# Nanobody design against a C-type lectin domain protein

The target was C-type lectin domain family 4 member M-like, from Amphibalanus amphitrite.

Target sequence: MDAGTSTDICACPAGFSRCAGRCLMKLPQDQLNFTEAQEACGSLGAHLAVPRSTAENQCALSMAVGVDTWLGVSDRAVEGVYAAEDGGDPILLSSPFWGTGEPSDATGEFDCVQIWSNAWDDTLCSFNISSICQIRNCLTPECV

Starting nanobody, numbered sequentially along the chain: EVQLVESGGGLVQAGGSLRLSCVASGITLSLYFQAWYRQPPGNERDWVATIYYDEPYYADSVKGRFTVSRDNAKNTLYLQMNSLEPEDTATYYCWDKEHKIWGQGTLVTVSS

Folding the sequences together gives this model.
């Protein structure tokens, strides 16, 4: 009998909040460059947030609350190809989540993506800003 | 009427110093993001330095020699350039990321 019972609601780990089927956490450390932010999320079994829907994007925007905040999107590996830390498809330049006129990579130094002014923005990976972590997919689909 | 105007360029011998200014009009320089870029003759425009809020950031080629700063009371961005080398010869541009506007540039020539 117990083998057929659903094990859970989507219970997020301590410190993470459920939003749009994802477990998200704004890191308490708020002055990390992109690599440090990746490492901090990684130490929690997470990656930097990668919104893939309007609902997921609203979750991230609401958590940022006007504070410049890293997303798990960068073109550091291949210029112009915005790879995502969730292991999914690259983010398209046509994505509606980009802010007006973004990405604005005038000379190729803006390789990392942040939330700025309530939209996605490419910027210097060396900036020290806030971060949102997203739990990698769990064994159960409740967090989708 | 919204513009950034660079000044302070000129001819200088290697090892010398120059201070570039970028005066904004029609906007107030925000605390967000201003940058200096340069375009060497016959080459593409390269990033030089950024001031992000009050934190400066530099390209490796200029670290320790150049200092970026902003004077909010004068609505002016500065680039202090010391220990100039012939490789620093370029037209220098300022840029405001929020408004996505470029200055017209000021030429710096460093002679050996």
């Amino acid at each position: 009998m117990d083998a057929g019972t659903s094990t859970d609601i989507c219970a997020c780990p301590a410190g993470f909040s459920r939003c749009a089927g994802r477990c998200l956490m704004k890191l308490p450390q708020d002055q990390l460059n992109f690599t440090e932010a990746q490492e901090a999320c990684g130490s929690l079994g997470a990656h930097l947030a990668v919104p893939r829907s309007t609902a997921e994007n609203q979750c991230a925007l609401s958590m940022a609350v006007g504070v410049d905040t890293w997303l798990g999107v960068s073109d550091r590996a291949v210029e112009g190809v915005y790879a995502a830390e969730d292991g999914g498809d690259p983010i398209l330049l046509s994505s509606p989540f980009w802010g007006t006129g973004e990405p604005s990579d005038a000379t190729g130094e803006f390789d990392c993506v942040q939330i700025w002014s309530n939209a996605w923005d490419d910027t210097l990976c060396s900036f020290n800003i806030s971060s949102i972590c997203q739990i990698r997919n769990c064994l159960t689909p409740e967090c989708v | 009427e919204v513009q950034l105007v660079e000044s302070g360029g000129g001819l200088v011998q290697a090892g010398g110093s120059l201070r570039l200014s970028c005066v904004a009009s029609g906007i107030t320089l925000s605390l967000y993001f201003q940058a200096w870029y340069r375009q060497p003759p016959g080459n593409e425009r390269d990033w030089v330095a950024t001031i992000y809020y009050d934190e400066p950031y530099y390209a490796d080629s200029v670290k320790g020699r150049f200092t970026v700063s902003r004077d909010n009371a004068k609505n002016t961005l500065y680039l202090q350039m010391n220990s100039l080398e012939p490789e620093d010869t370029a037209t220098y541009y300022c840029w405001d990321k929020e408004h996505k506007i470029w200055g017209q540039g000021t030429l710096v020539t460093v002679s050996s």

All structures and binding effects below were predicted computationally rather than measured.

## CDR3 and CDR2 contacts

The first candidate, W95R/E98K in CDR3, underperformed the starting design in silico. Binder W95 had packed against target F110, and binder E98 against target W116. The candidate could not be placed reliably on the target, so its contacts were unknown. Losing an aromatic ring or adding positive charge may have been responsible, but the two changes could not be separated.

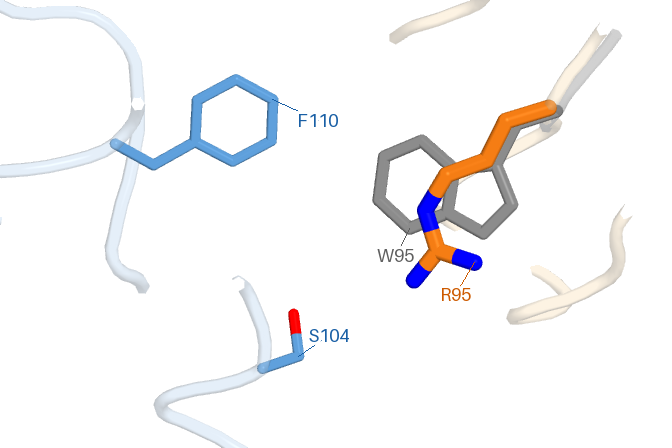
W95R is shown with target S104 and F110, with the old side chain in gray, the new one in orange and target residues in blue. Dashes in these pictures mark polar contacts in a single prediction; the text counts only contacts that most of the models share.

Y52R in CDR2 left predicted affinity about the same. The tyrosine had hydrogen-bonded to target D68 and lain against target F127 and I129. Arginine formed a salt bridge with D68 and kept the F127 contact but not I129, while binder R45 gained contact with target T107. The new interactions may have offset the lost packing, and the starting sequence remained the working design.

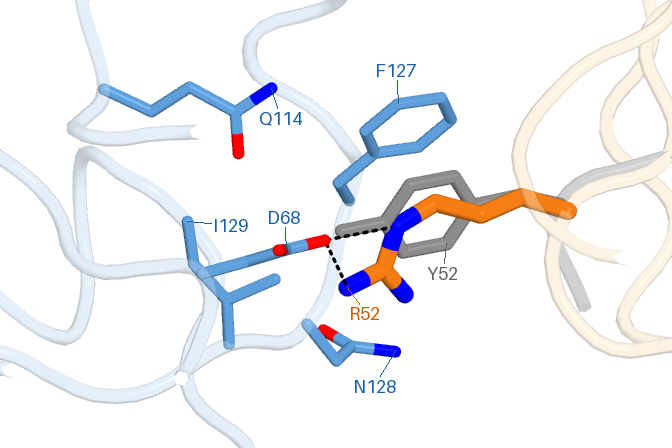
Y52R is shown with target D68, Q114, F127, N128 and I129.

E55I/Y57L, also in CDR2, was predicted to destabilize the complex and was dropped. Binder E55 had only grazed target N128, whereas binder Y57 had rested on target S126 and F127. Removing that ring was a plausible cause, but no dependable binding arrangement emerged, and neither change was isolated.

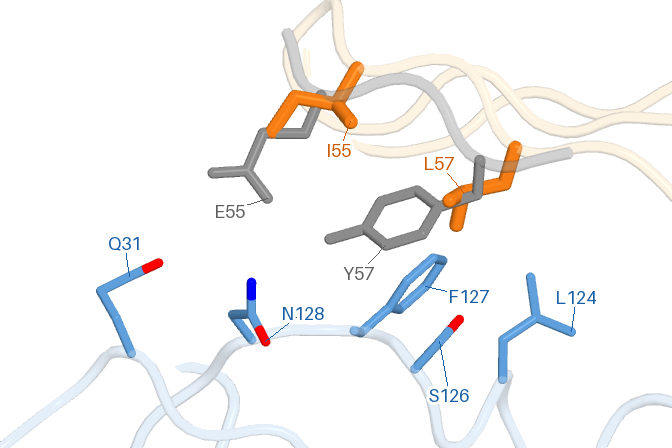
Y57L and E55I are shown with target Q31, L124, S126, F127 and N128.

## The hydrophobic patch and its surroundings

With T50L in CDR2, the modelled interaction got stronger. Threonine had touched target L124 and F127, and leucine kept both while also reaching target F110. A longer, wholly nonpolar side chain probably filled this hydrophobic patch better. The candidate became the working design.

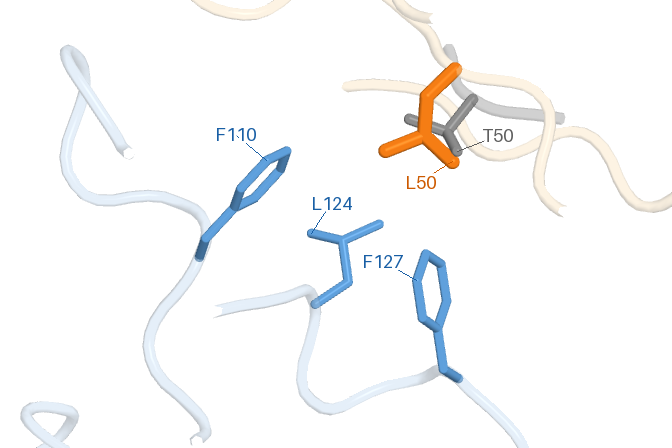
T50L is shown with target F110, L124 and F127.

F33I/Y57H came out ahead in the prediction, and both changes were carried forward. In CDR1, isoleucine kept the phenylalanine's contact with target F127 but gave up target F110. In CDR2, histidine stayed on target L124 and F127 without the tyrosine's contact with target S126. Elsewhere, binder W95 and K97 gained packing on F110, and binder Y32 on target D121. The smaller side chains may have let their neighbours settle closer, although neither change could be credited alone.

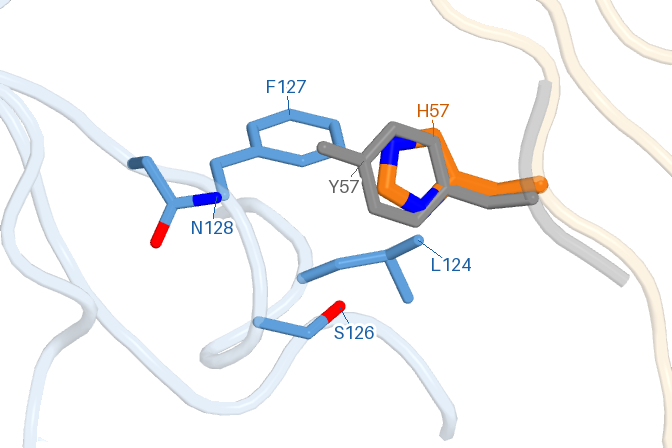
Y57H is shown with target L124, S126, F127 and N128.

Q34T/E55Q made no appreciable difference in silico and was not kept. Binder position 34 in CDR1 had no persistent target contact with either residue. At position 55, glutamine brushed target N128, where glutamate had made no lasting contact. Such marginal involvement was consistent with the unchanged prediction.

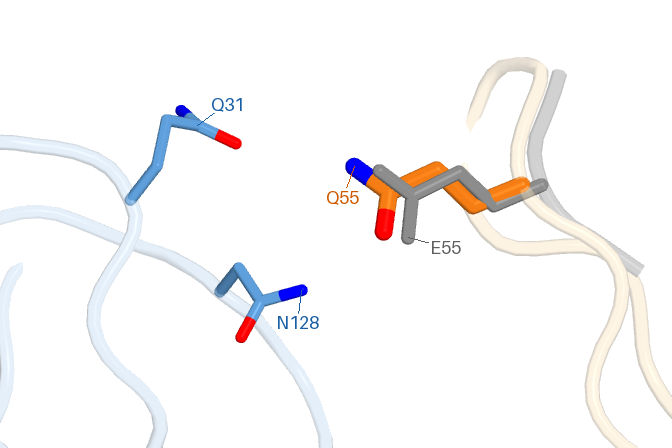
E55Q is shown with target Q31 and N128.

## Side chains across the three loops

Predicted affinity fell sharply with W95H in CDR3. Tryptophan had packed against target S104 and F110, but histidine held no stable contact with the target. Its smaller, more polar ring was probably unable to span the same space, so the working design kept W95.

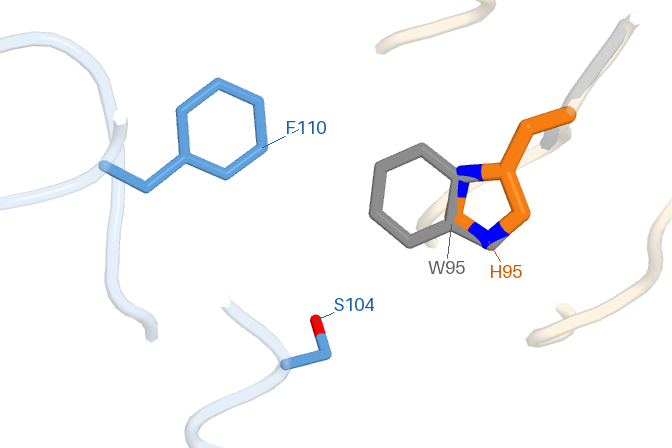
W95H is shown with target S104 and F110.

H57M came out far behind in the prediction. Histidine had contacted target L124 and F127, whereas methionine retained only F127, and binder Y52 lost its packing on target I129. A flexible chain appeared to be a poor substitute for a flat ring in this part of CDR2.

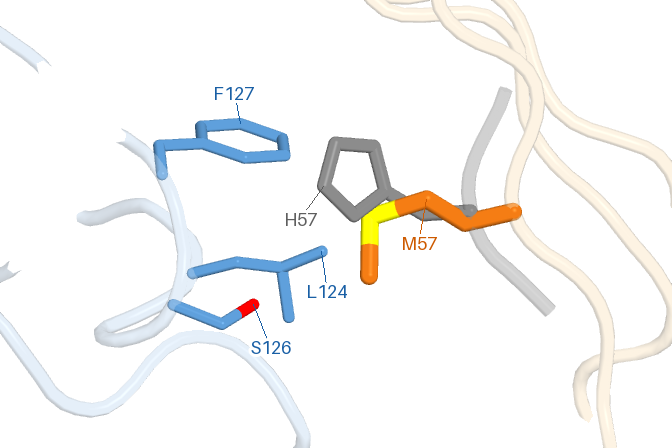
H57M is shown with target L124, S126 and F127.

Y53L in CDR2 was predicted to destabilize the complex markedly. The tyrosine had both packed against target D68 and hydrogen-bonded to it. Leucine made no consistent target contact, and the adjacent binder Y52 again lost target I129. Leucine has no polar group to offer an aspartate, but the neighbour's loss suggested that the loop's seating was also disturbed.

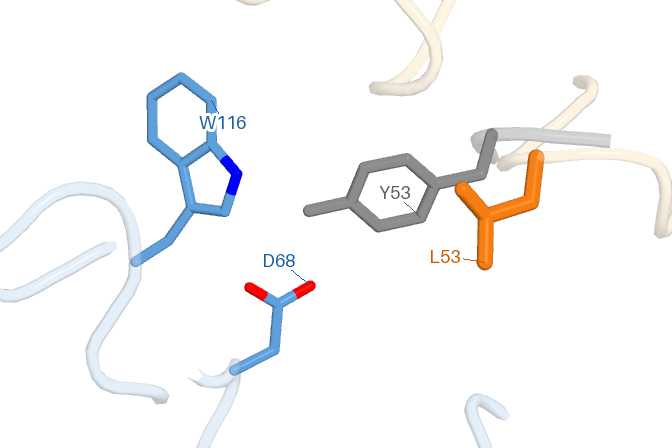
Y53L is shown with target D68 and W116.

I33L/K100W underperformed by a wide margin in silico. Binder position 33 contacted target F127 with either residue. In CDR3, K100 had lain against target G101 and S104 and formed a salt bridge with target E102. Tryptophan touched all of these but could not pair with the charge. Binder W95 and K97 also lost their contacts with S104, and binder Y32 its packing on target D121. The missing salt bridge and added bulk were likely causes, though a contribution from I33L could not be excluded.

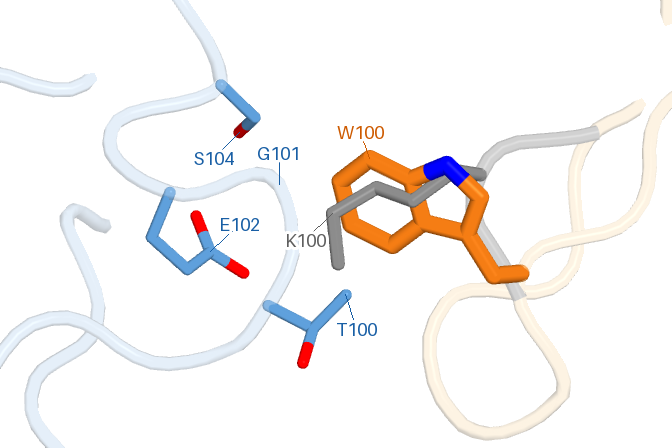
K100W is shown with target T100, G101, E102 and S104.

The modelled interaction became much weaker with H57L. Like methionine, leucine kept target F127 and lost target L124. In addition, binder Y52 came off target I129, and binder Y53 stopped packing on target D68. Tyrosine and histidine had both reached L124, which suggested that a ring at position 57 mattered more than hydrophobicity alone.

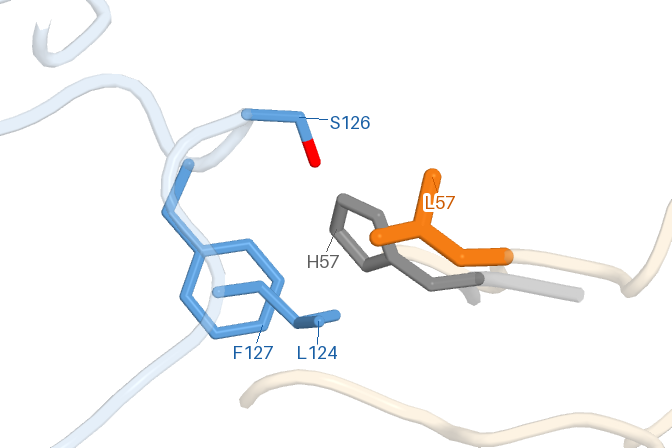
H57L is shown with target L124, S126 and F127.

## Polar contacts with the target's acidic residues

Y32R in CDR1 lowered predicted affinity steeply. The tyrosine had hydrogen-bonded to target Q114 and D121 while packing on target W116 and D121. Arginine established no lasting contact, despite the nearby negative charge. Binder I33 gained contact with W116, but binder Y53 lost its packing on target D68. The site seemed to need a rigid ring with a well-placed polar tip more than a complementary charge.

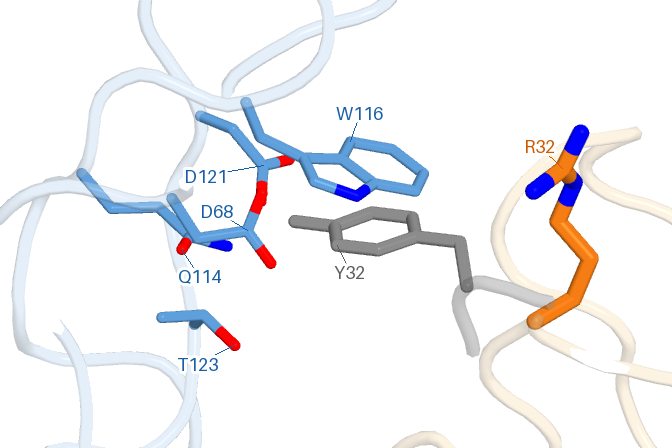
Y32R is shown with target D68, Q114, W116, D121 and T123.

Y52F fell far behind the working design in the prediction. Phenylalanine preserved the packing on target F127 and I129, and only the hydrogen bond to target D68 disappeared along with the hydroxyl. Arginine, which also engaged D68, had been tolerated in the starting design. Together, these results pointed to a polar partner for D68 as the main requirement at binder position 52.

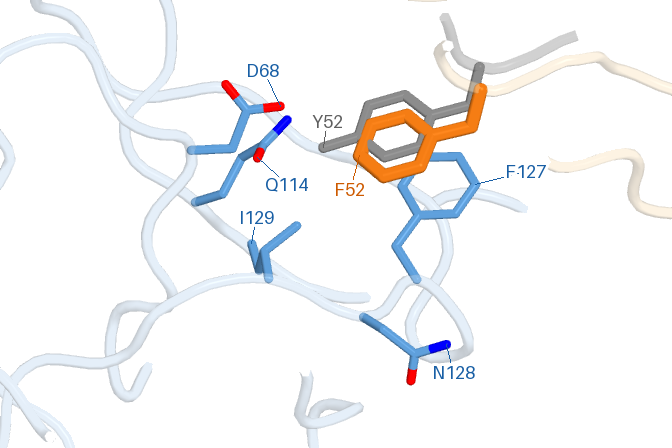
Y52F is shown with target D68, Q114, F127, N128 and I129.

A large predicted destabilization followed Y32V. Valine held none of the tyrosine's contacts with target Q114, W116 and D121. The losses extended to binder Y53 on target D68, binder W95 on target S104 and binder E98 on W116. As neither a long charged residue nor a small nonpolar one replaced it, Y32 probably helped to anchor the surrounding interface.

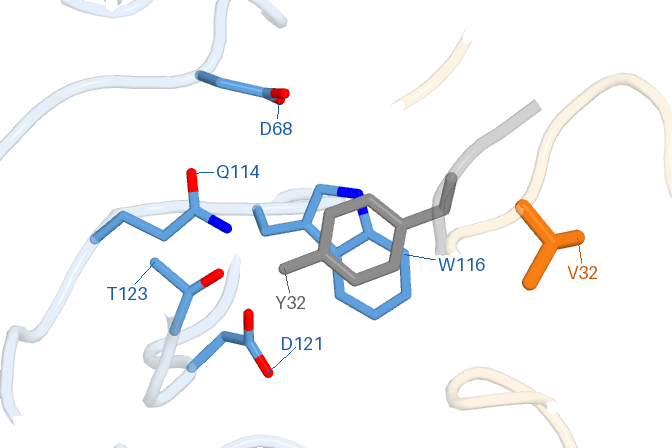
Y32V is shown with target D68, Q114, W116, D121 and T123.

K97R in CDR3 underperformed in silico. Arginine retained the lysine's salt bridges with target E102, D121 and D122, its hydrogen bond to the D122 backbone and its packing on target F110. It added packing on D121 but lost the hydrogen bond to target S104. Binder W95 and K100 also lost contact with S104, and binder Y32 no longer packed on D121. The bulkier guanidinium group may have crowded a site suited to lysine, so K97 stayed.

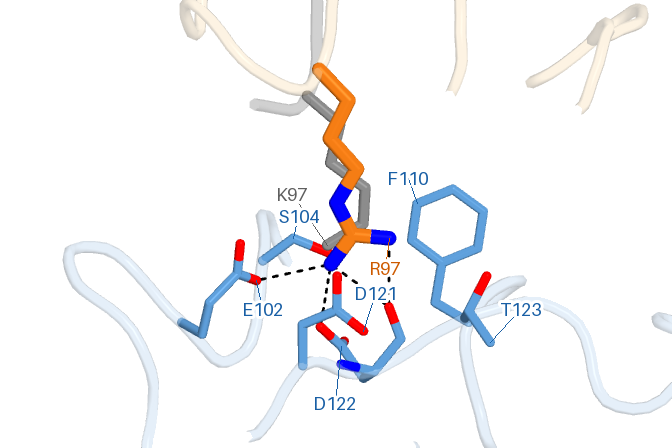
K97R is shown with target E102, S104, F110, D121, D122 and T123.

## CDR2 packing and backbone

With L50I, predicted affinity fell. Isoleucine still touched target F110 and L124 but lost target F127. Binder Y37, in the framework, gained contact with target A106, while binder W95 lost target S104. Like the original threonine, isoleucine branches close to the backbone, which may explain why neither covered the whole patch as leucine did.

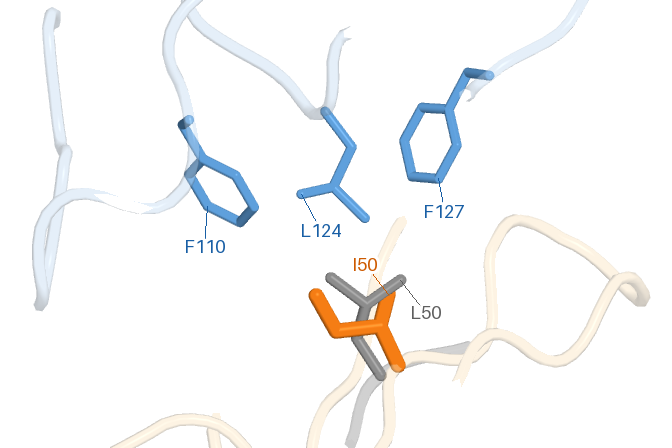
L50I is shown with target F110, L124 and F127.

P56L outperformed the working design in silico and was adopted. Neither proline nor leucine made sustained contact with the target, so the effect was probably indirect. The neighbouring binder E55 now packed on target N128 and hydrogen-bonded to its backbone, while binder Y53 lost both its hydrogen bond and its packing with target D68. Removing proline's backbone constraint may have let CDR2 shift toward N128. The result also suggested that the Y53 contact with D68 was dispensable in this arrangement.

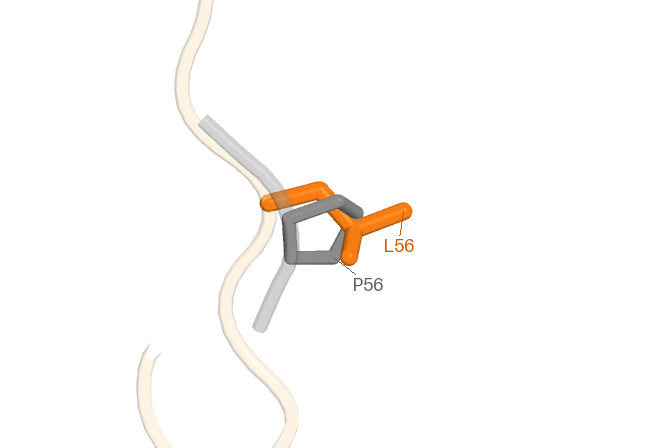
P56L is shown with no target residue close enough to be drawn.

## The resulting interface

The best design overall carried F33I/T50L/P56L/Y57H. It came out far ahead of the starting nanobody in the prediction, and its interface was modelled with confidence.

Final sequence: EVQLVESGGGLVQAGGSLRLSCVASGITLSLYIQAWYRQPPGNERDWVALIYYDELHYADSVKGRFTVSRDNAKNTLYLQMNSLEPEDTATYYCWDKEHKIWGQGTLVTVSS

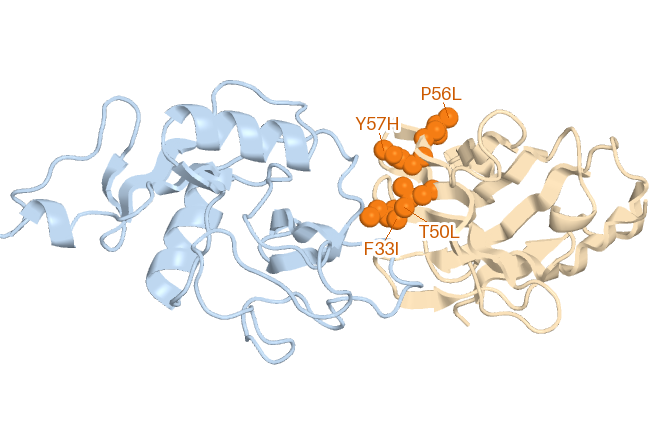
The whole final complex is shown with the target in pale blue, the binder in pale orange and the side chains that differ from the start as orange spheres.

## What the target wants from a binder

At the hydrophobic patch of target F110, L124 and F127, the predictions favored a close fit. Binder position 50 did best with leucine, position 57 with a ring, and position 95 with tryptophan against target F110 and S104. I33 and H57 were favored as a pair. Framework residues W47 and Y37 extended the modelled interface over target L124, E109 and T107, but were not varied.

The target's acidic residues called for precisely placed partners. The predictions favored tyrosine at binder position 32 for target Q114, W116 and D121, and a hydrogen-bond donor at position 52 for target D68. They preferred lysine to arginine at position 97, among target E102, D121 and D122. Retaining binder K100 beside E102 was also favored, although it was changed only in combination. Away from direct contact, leucine was preferred to proline at binder position 56, apparently helping binder E55 reach target N128.

The predictions argued against aliphatic replacements for the rings at binder positions 32, 53 and 57, a smaller ring at 95, and branching near the backbone at 50. They also disfavored removing the hydroxyl of Y52 or assuming that arginine would suit any site near an acidic target residue.